The target was a NIL domain protein from Acidimicrobiaceae.

Target sequence: MAHQRVKLIYPPGLVTQPVLAHLALDHRVMADIRRANVEDGTGWLVCELEGDAIDLTSGLAWLVEIGVEVESLGDVVES

Starting nanobody sequence: DVQLQASGGGSVQAGGSLRLSCVASQNIDDLLAMGWYRQVPGSQRERVALISRGGSELAGSVEGRFTISRDNAKNSIYLQMNNLKPEDSAVYYCRAYAGRSYWGQGTQVTVSS

Modelled complex:
């Protein structure tokens, strides 16, 4: 299992979509939410993603493709 | 922004080989992933391969014939294409994922029967 800490910045409208559920179901990537902010249809999450390395790769590519901006915060790094 | 320069395309007969290269403008260890896509006129780009620090994946149609690799010292990824078929003819594009995604210019691959 690989781990990656990321900040996910959602475009308007996507905050109401079950993005993390699809990540788990379709890409087998689990998200552990560390921080979240949701305001007026916009939002961001800081989470730790866990999965097999290739599943993380496909899941991160998918997130970018649906319009989520993905900022890598490094492997399992606490502030 | 990530700038990508793809090269290595050309013309070969069926059964031949080509190696595509893509050089990134920054350290590829800092990217989420990189990949190769291809496009024939009138169609959408399709993913051929995806690679990251953690592994790689090839499309089923090229599995066993193509290999993707990284060279961190050169900030490059490569697509080794063996046993080429006429249906592999396309413009091949490099793509990088870093917050957002970025595309390189295409390189033409032409496989004649």
């Amino acid at each position: 299992m690989a781990h990656q800490r990321v900040k996910l910045i959602y475009p308007p409208g996507l905050v109401t979509q079950p993005v993390l559920a699809h990540l788990a179901l379709d890409h087998r990537v689990m998200a552990d939410i560390r921080r979240a902010n949701v305001e007026d249809g916009t939002g961001w999450l800081v989470c730790e993603l866990e999965g097999d390395a290739i599943d993380l790769t496909s899941g991160l590519a998918w997130l970018v493709e649906i319009g989520v901006e993905v900022e890598s915060l490094g492997d399992v790094v606490e502030s | 922004d990530v700038q990508l320069q793809a090269s290595g395309g050309g013309s070969v007969q069926a059964g031949g080989s080509l190696r595509l290269s893509c050089v990134a403008s920054q350290n590829i260890d800092d990217l989420l992933a990189m990949g190769w896509y291809r496009q024939v006129p009138g169609s959408q780009r399709e993913r051929v391969a995806l690679i990251s620090r953690g592994g790689s994946e090839l499309a089923g149609s090229v599995e066993g014939r193509f290999t993707i690799s990284r060279d961190n010292a050169k900030n490059s990824i490569y697509l080794q294409m063996n046993n080429l078929k006429p249906e592999d003819s396309a413009v091949y594009y490099c793509r990088a994922y870093a917050g957002r995604s970025y595309w390189g210019q295409g390189t033409q691959v032409t496989v004649s029967s």

All structures and binding effects reported here were predicted; none were measured.

The first step changed the binder by G54W and G55Y in CDR2, where G54 had grazed target A53 and I54, and G55 only I54. Predicted binding was impaired. W54 reached target A2, Q4, A53, L56 and L60, and Y55 lay against A53 and I54, but binder E57 lost its contact with target I54. The two rings may have disturbed the loop's fit.

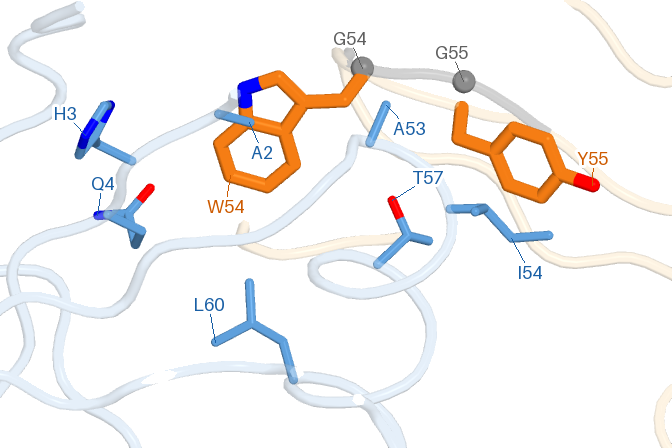
G54W and G55Y near target A2, Q4, A53, I54 and L60, with old side chains gray, new ones orange and target residues blue. Throughout, dashed lines are the polar contacts of just the one model drawn; only those that persist from model to model count as bonds in the text.

R53K and G54T replaced an arginine salt-bridged to target D75 and the glycine beside target A53 and I54. With both introduced, modelled binding improved, and the variant became the running best. K53 kept the salt bridge, while T54 rested against target A53 and V76. A small side chain plausibly filled spare room, although neither replacement was tested alone.

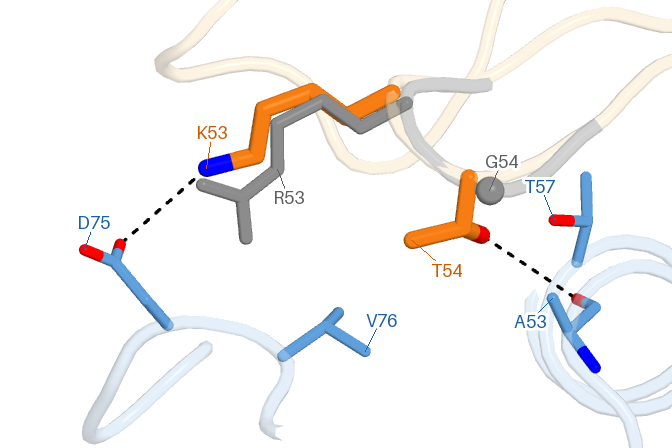
R53K and G54T with target A53, T57, D75 and V76.

I51L altered a CDR2 residue that only brushed target T57. Predicted binding trailed that of the running best by a wide margin, and no reliable complex emerged. The contacts did not explain this; the isoleucine may have supported the fold beneath CDR2.

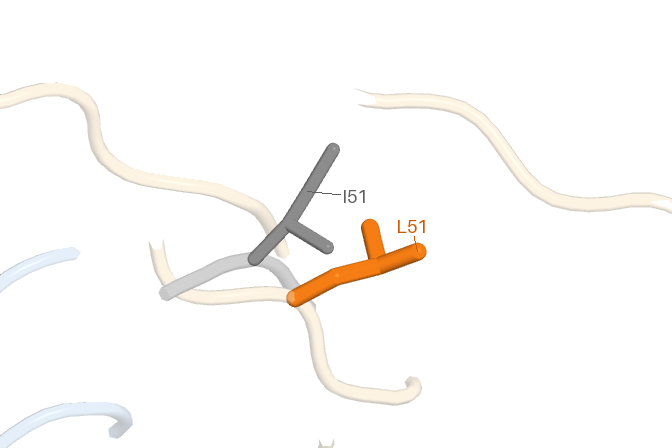
I51L, with no target residue close enough to be drawn.

The binder was next changed by E57V, at a CDR2 glutamate lying against target I54. Computed binding declined. Valine still touched I54, so the contacts offered no clear reason why this more hydrophobic residue fared worse.

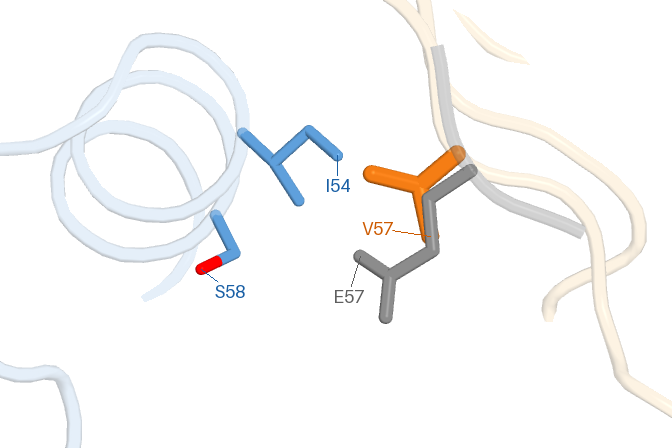
E57V with target I54 and S58.

G55W and R95H replaced the glycine near target I54 and a CDR3 arginine salt-bridged to target E65. Together they greatly weakened predicted binding and left the binder's placement uncertain. Histidine, shorter and mostly neutral, probably could not sustain the salt bridge, and tryptophan may have crowded the target helix.

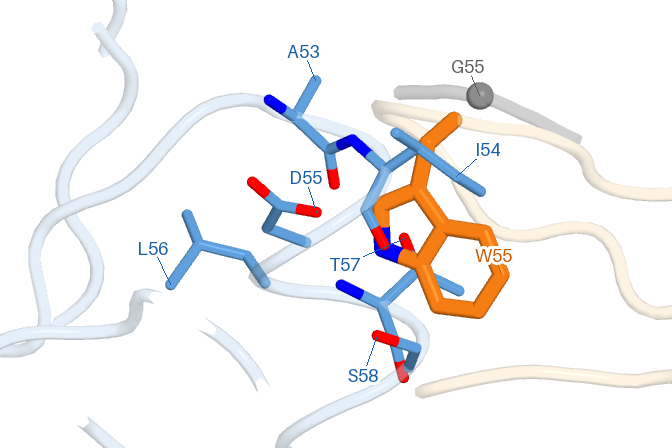
G55W laid onto the earlier pose, beside target A53 through S58.

K53T and Y97S removed the lysine paired with target D75 and a CDR3 tyrosine that covered target A61, V64 and E65 and hydrogen-bonded to E65. The variant fell far behind the running best in modelled binding, with no dependable pose. Loss of the charge, the aromatic surface or both could have been responsible.

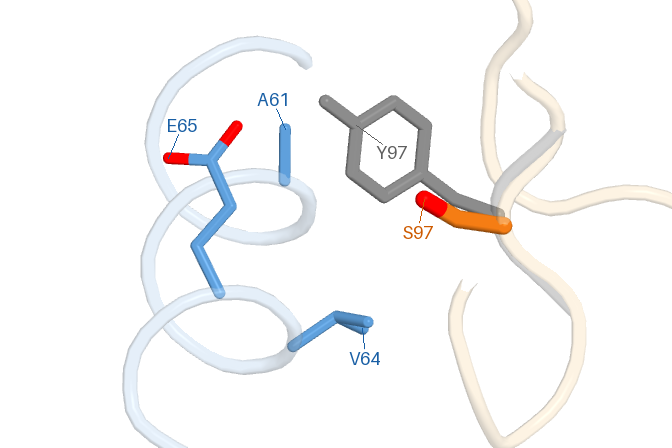
Y97S laid onto the earlier pose, with target A61, V64 and E65.

G99L changed a CDR3 glycine whose backbone hydrogen-bonded to that of target V70. The predicted result was weaker binding. Leucine touched target E71, but the backbone bond was gone. A nonpolar side chain seemed poorly suited to a strand bearing the acidic E69 and E71.

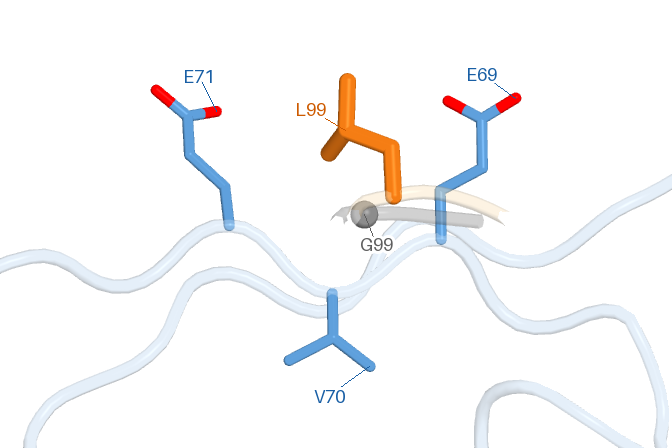
G99L with target E69, V70 and E71.

T54D replaced the threonine resting on target A53 and V76. When it entered the running best, computed binding weakened. Aspartate retained only the A53 contact, and binder K53 lost its salt bridge to target D75. A negative charge was probably unwelcome so near D75 and the nonpolar V76.

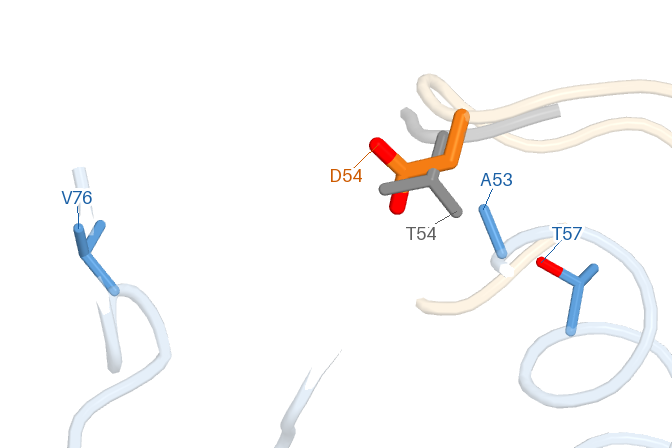
T54D with target A53, T57 and V76.

K53T was then paired with S101I, altering the partner of target D75 and a CDR3 serine that skimmed target V64. Predicted binding lagged far behind that of the running best, and the complex could not be modelled reliably. The missing charge or added bulk near V64 may have been the cause.

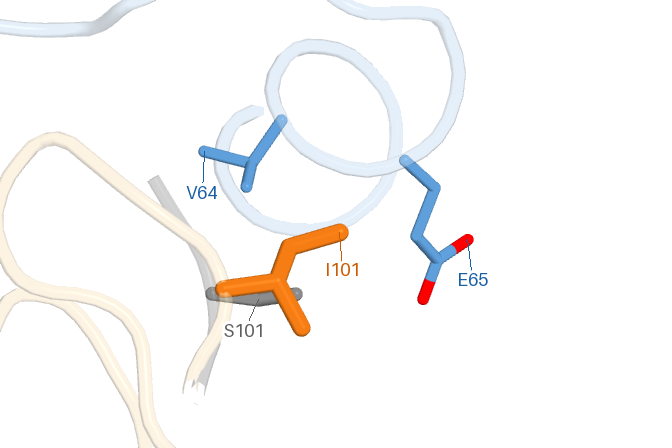
S101I laid onto the earlier pose, with target V64 and E65.

The binder was changed by L50A and G99L, at a CDR2 leucine seated on target T57, S58 and A61 and the glycine bonded to target V70. Severe impairment was predicted, with no trustworthy pose. Since G99L alone had cost less, shortening L50 probably removed important packing against the helix.

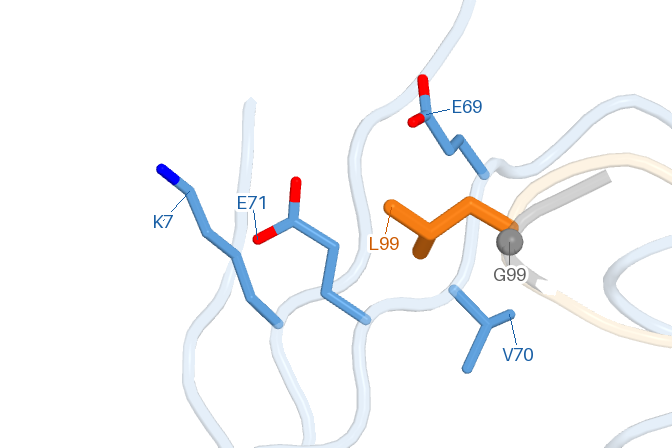
G99L laid onto the earlier pose, with target K7, E69, V70 and E71.

L50I and K53L replaced the same helix-facing leucine and the lysine bridged to target D75. Their introduction sharply reduced modelled binding, and no convincing complex formed. Leucine could not pair with D75, and isoleucine, branching closer to the backbone, may have fitted the helix poorly. The two effects were not separated.

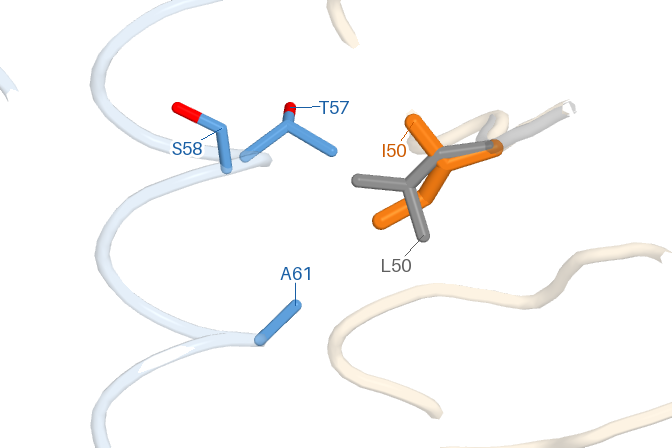
L50I laid onto the earlier pose, with target T57, S58 and A61.

G55S and A98F altered the glycine that grazed target I54 and a CDR3 alanine without persistent target contact. Predicted binding surpassed that of the running best, and both replacements were carried forward. S55 nestled against target A53 and I54 and hydrogen-bonded to T57 and the A53 backbone, while F98 made no lasting contact. The serine's bonds offered the likelier explanation, though an indirect contribution from F98 remained possible.

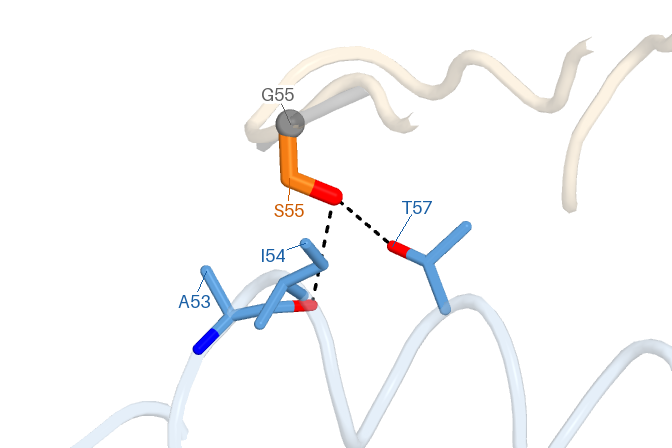
G55S with target A53, I54 and T57.

S55G and Y97I removed that hydrogen-bonding serine and the tyrosine covering target A61, V64 and E65. A large loss of computed binding followed, and the pose was uncertain. Neither new residue carried a hydroxyl, and isoleucine lacked the flat ring, so the hold on the helix probably loosened in two places.

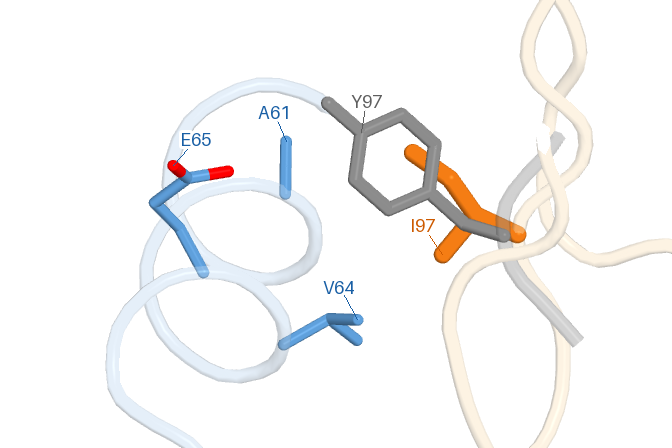
Y97I with target A61, V64 and E65.

R100K and S101F replaced a CDR3 arginine that lay against and salt-bridged target E69, and the serine near target V64. With these introduced, predicted binding was much weaker, and the binder could not be placed reliably. Lysine preserved the charge, which suggested that either arginine's shape mattered or phenylalanine was too large.

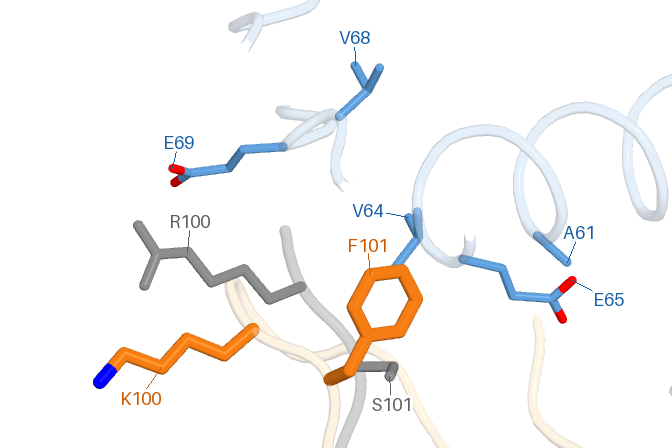
R100K and S101F laid onto the earlier pose, with target A61, V64, E65, V68 and E69.

S56M and S101Y enlarged two serines in marginal contact with target I54 and V64, respectively. Modelled binding fell well short of that of the running best, a large loss that left no dependable pose. Crowding at binder position 101 would fit all three bulky replacements there, but each had come with another change.

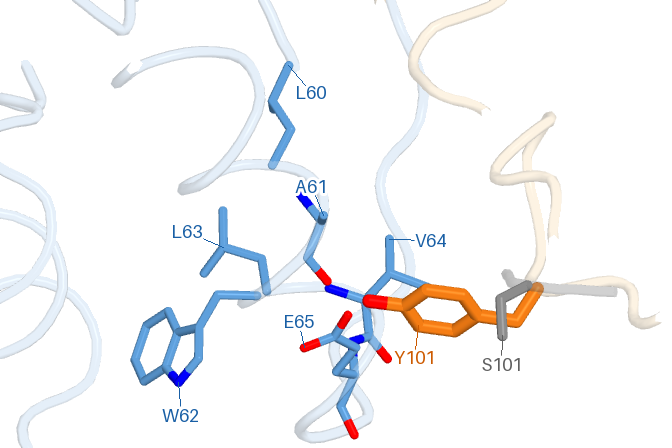
S101Y laid onto the earlier pose, beside target L60 through E65.

The binder was changed by R95K, at the arginine paired with target E65. Essentially no net effect on binding was predicted, and the running best kept R95. Lysine formed the same salt bridge, suggesting that a positive charge with sufficient reach was the main requirement.

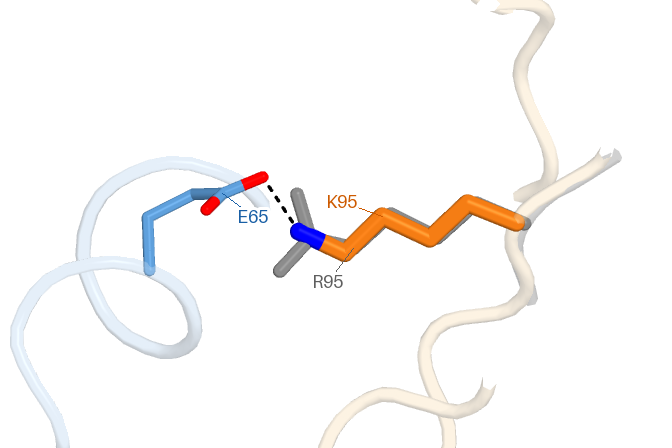
R95K with target E65.

G99R replaced the glycine whose backbone bonded to target V70. When it was introduced, predicted binding improved, and it was retained. R99 kept the backbone bond, lay along target E69 and E71, and formed salt bridges with both. Given the loss with leucine, the site appeared to reward complementary charge rather than bulk alone.

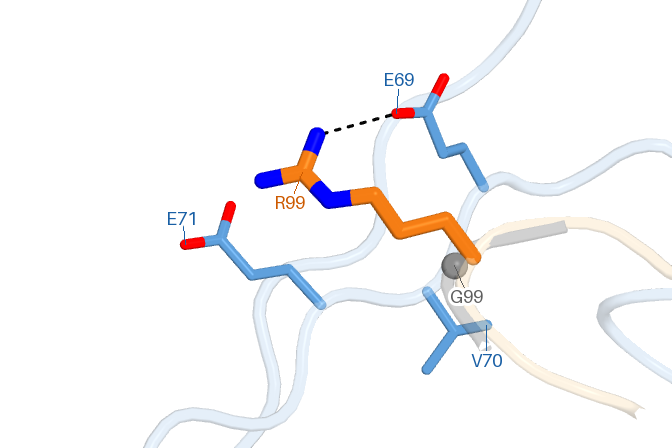
G99R with target E69, V70 and E71.

The best design overall carried R53K, G54T, G55S, A98F and G99R. Its predicted binding far exceeded that of the starting nanobody, and its interface was modelled with confidence.

Final sequence: DVQLQASGGGSVQAGGSLRLSCVASQNIDDLLAMGWYRQVPGSQRERVALISKTSSELAGSVEGRFTISRDNAKNSIYLQMNNLKPEDSAVYYCRAYFRRSYWGQGTQVTVSS

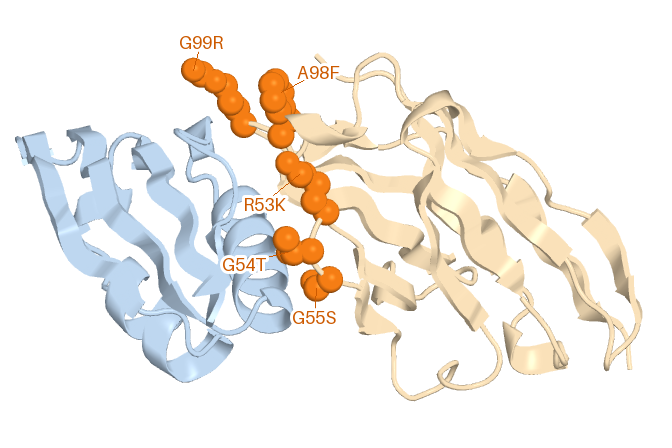
The final complex, with the target pale blue, the binder pale orange and side chains that differ from the start as orange spheres.

The predictions favored a binder that covered the target helix and met the nearby acidic residues with positive charge. Binder L50 and Y97 supplied the central packing, and E57 was preferred to valine against target I54. Target E65 took hydrogen bonds from binder Y37 and Y97 and salt bridges from R47 and R95, with lysine serving about equally at 95. On the target strand, binder L32 touched V70, while arginine at 99 combined a backbone bond with salt bridges to both flanking glutamates. Binder K53 and R100 no longer showed steady contacts in the final complex, so the importance of their earlier salt bridges remained uncertain.

At binder positions 54 and 55, the favored designs carried small hydroxyl-bearing residues, threonine and serine. The predictions argued against aspartate at 54 and leucine at 51 or 99. On the less direct evidence of paired replacements, they also disfavored aromatic rings at 54 and 55, bulky residues at 101, loss of positive charge at 53 or 95, and replacement of L50 or Y97.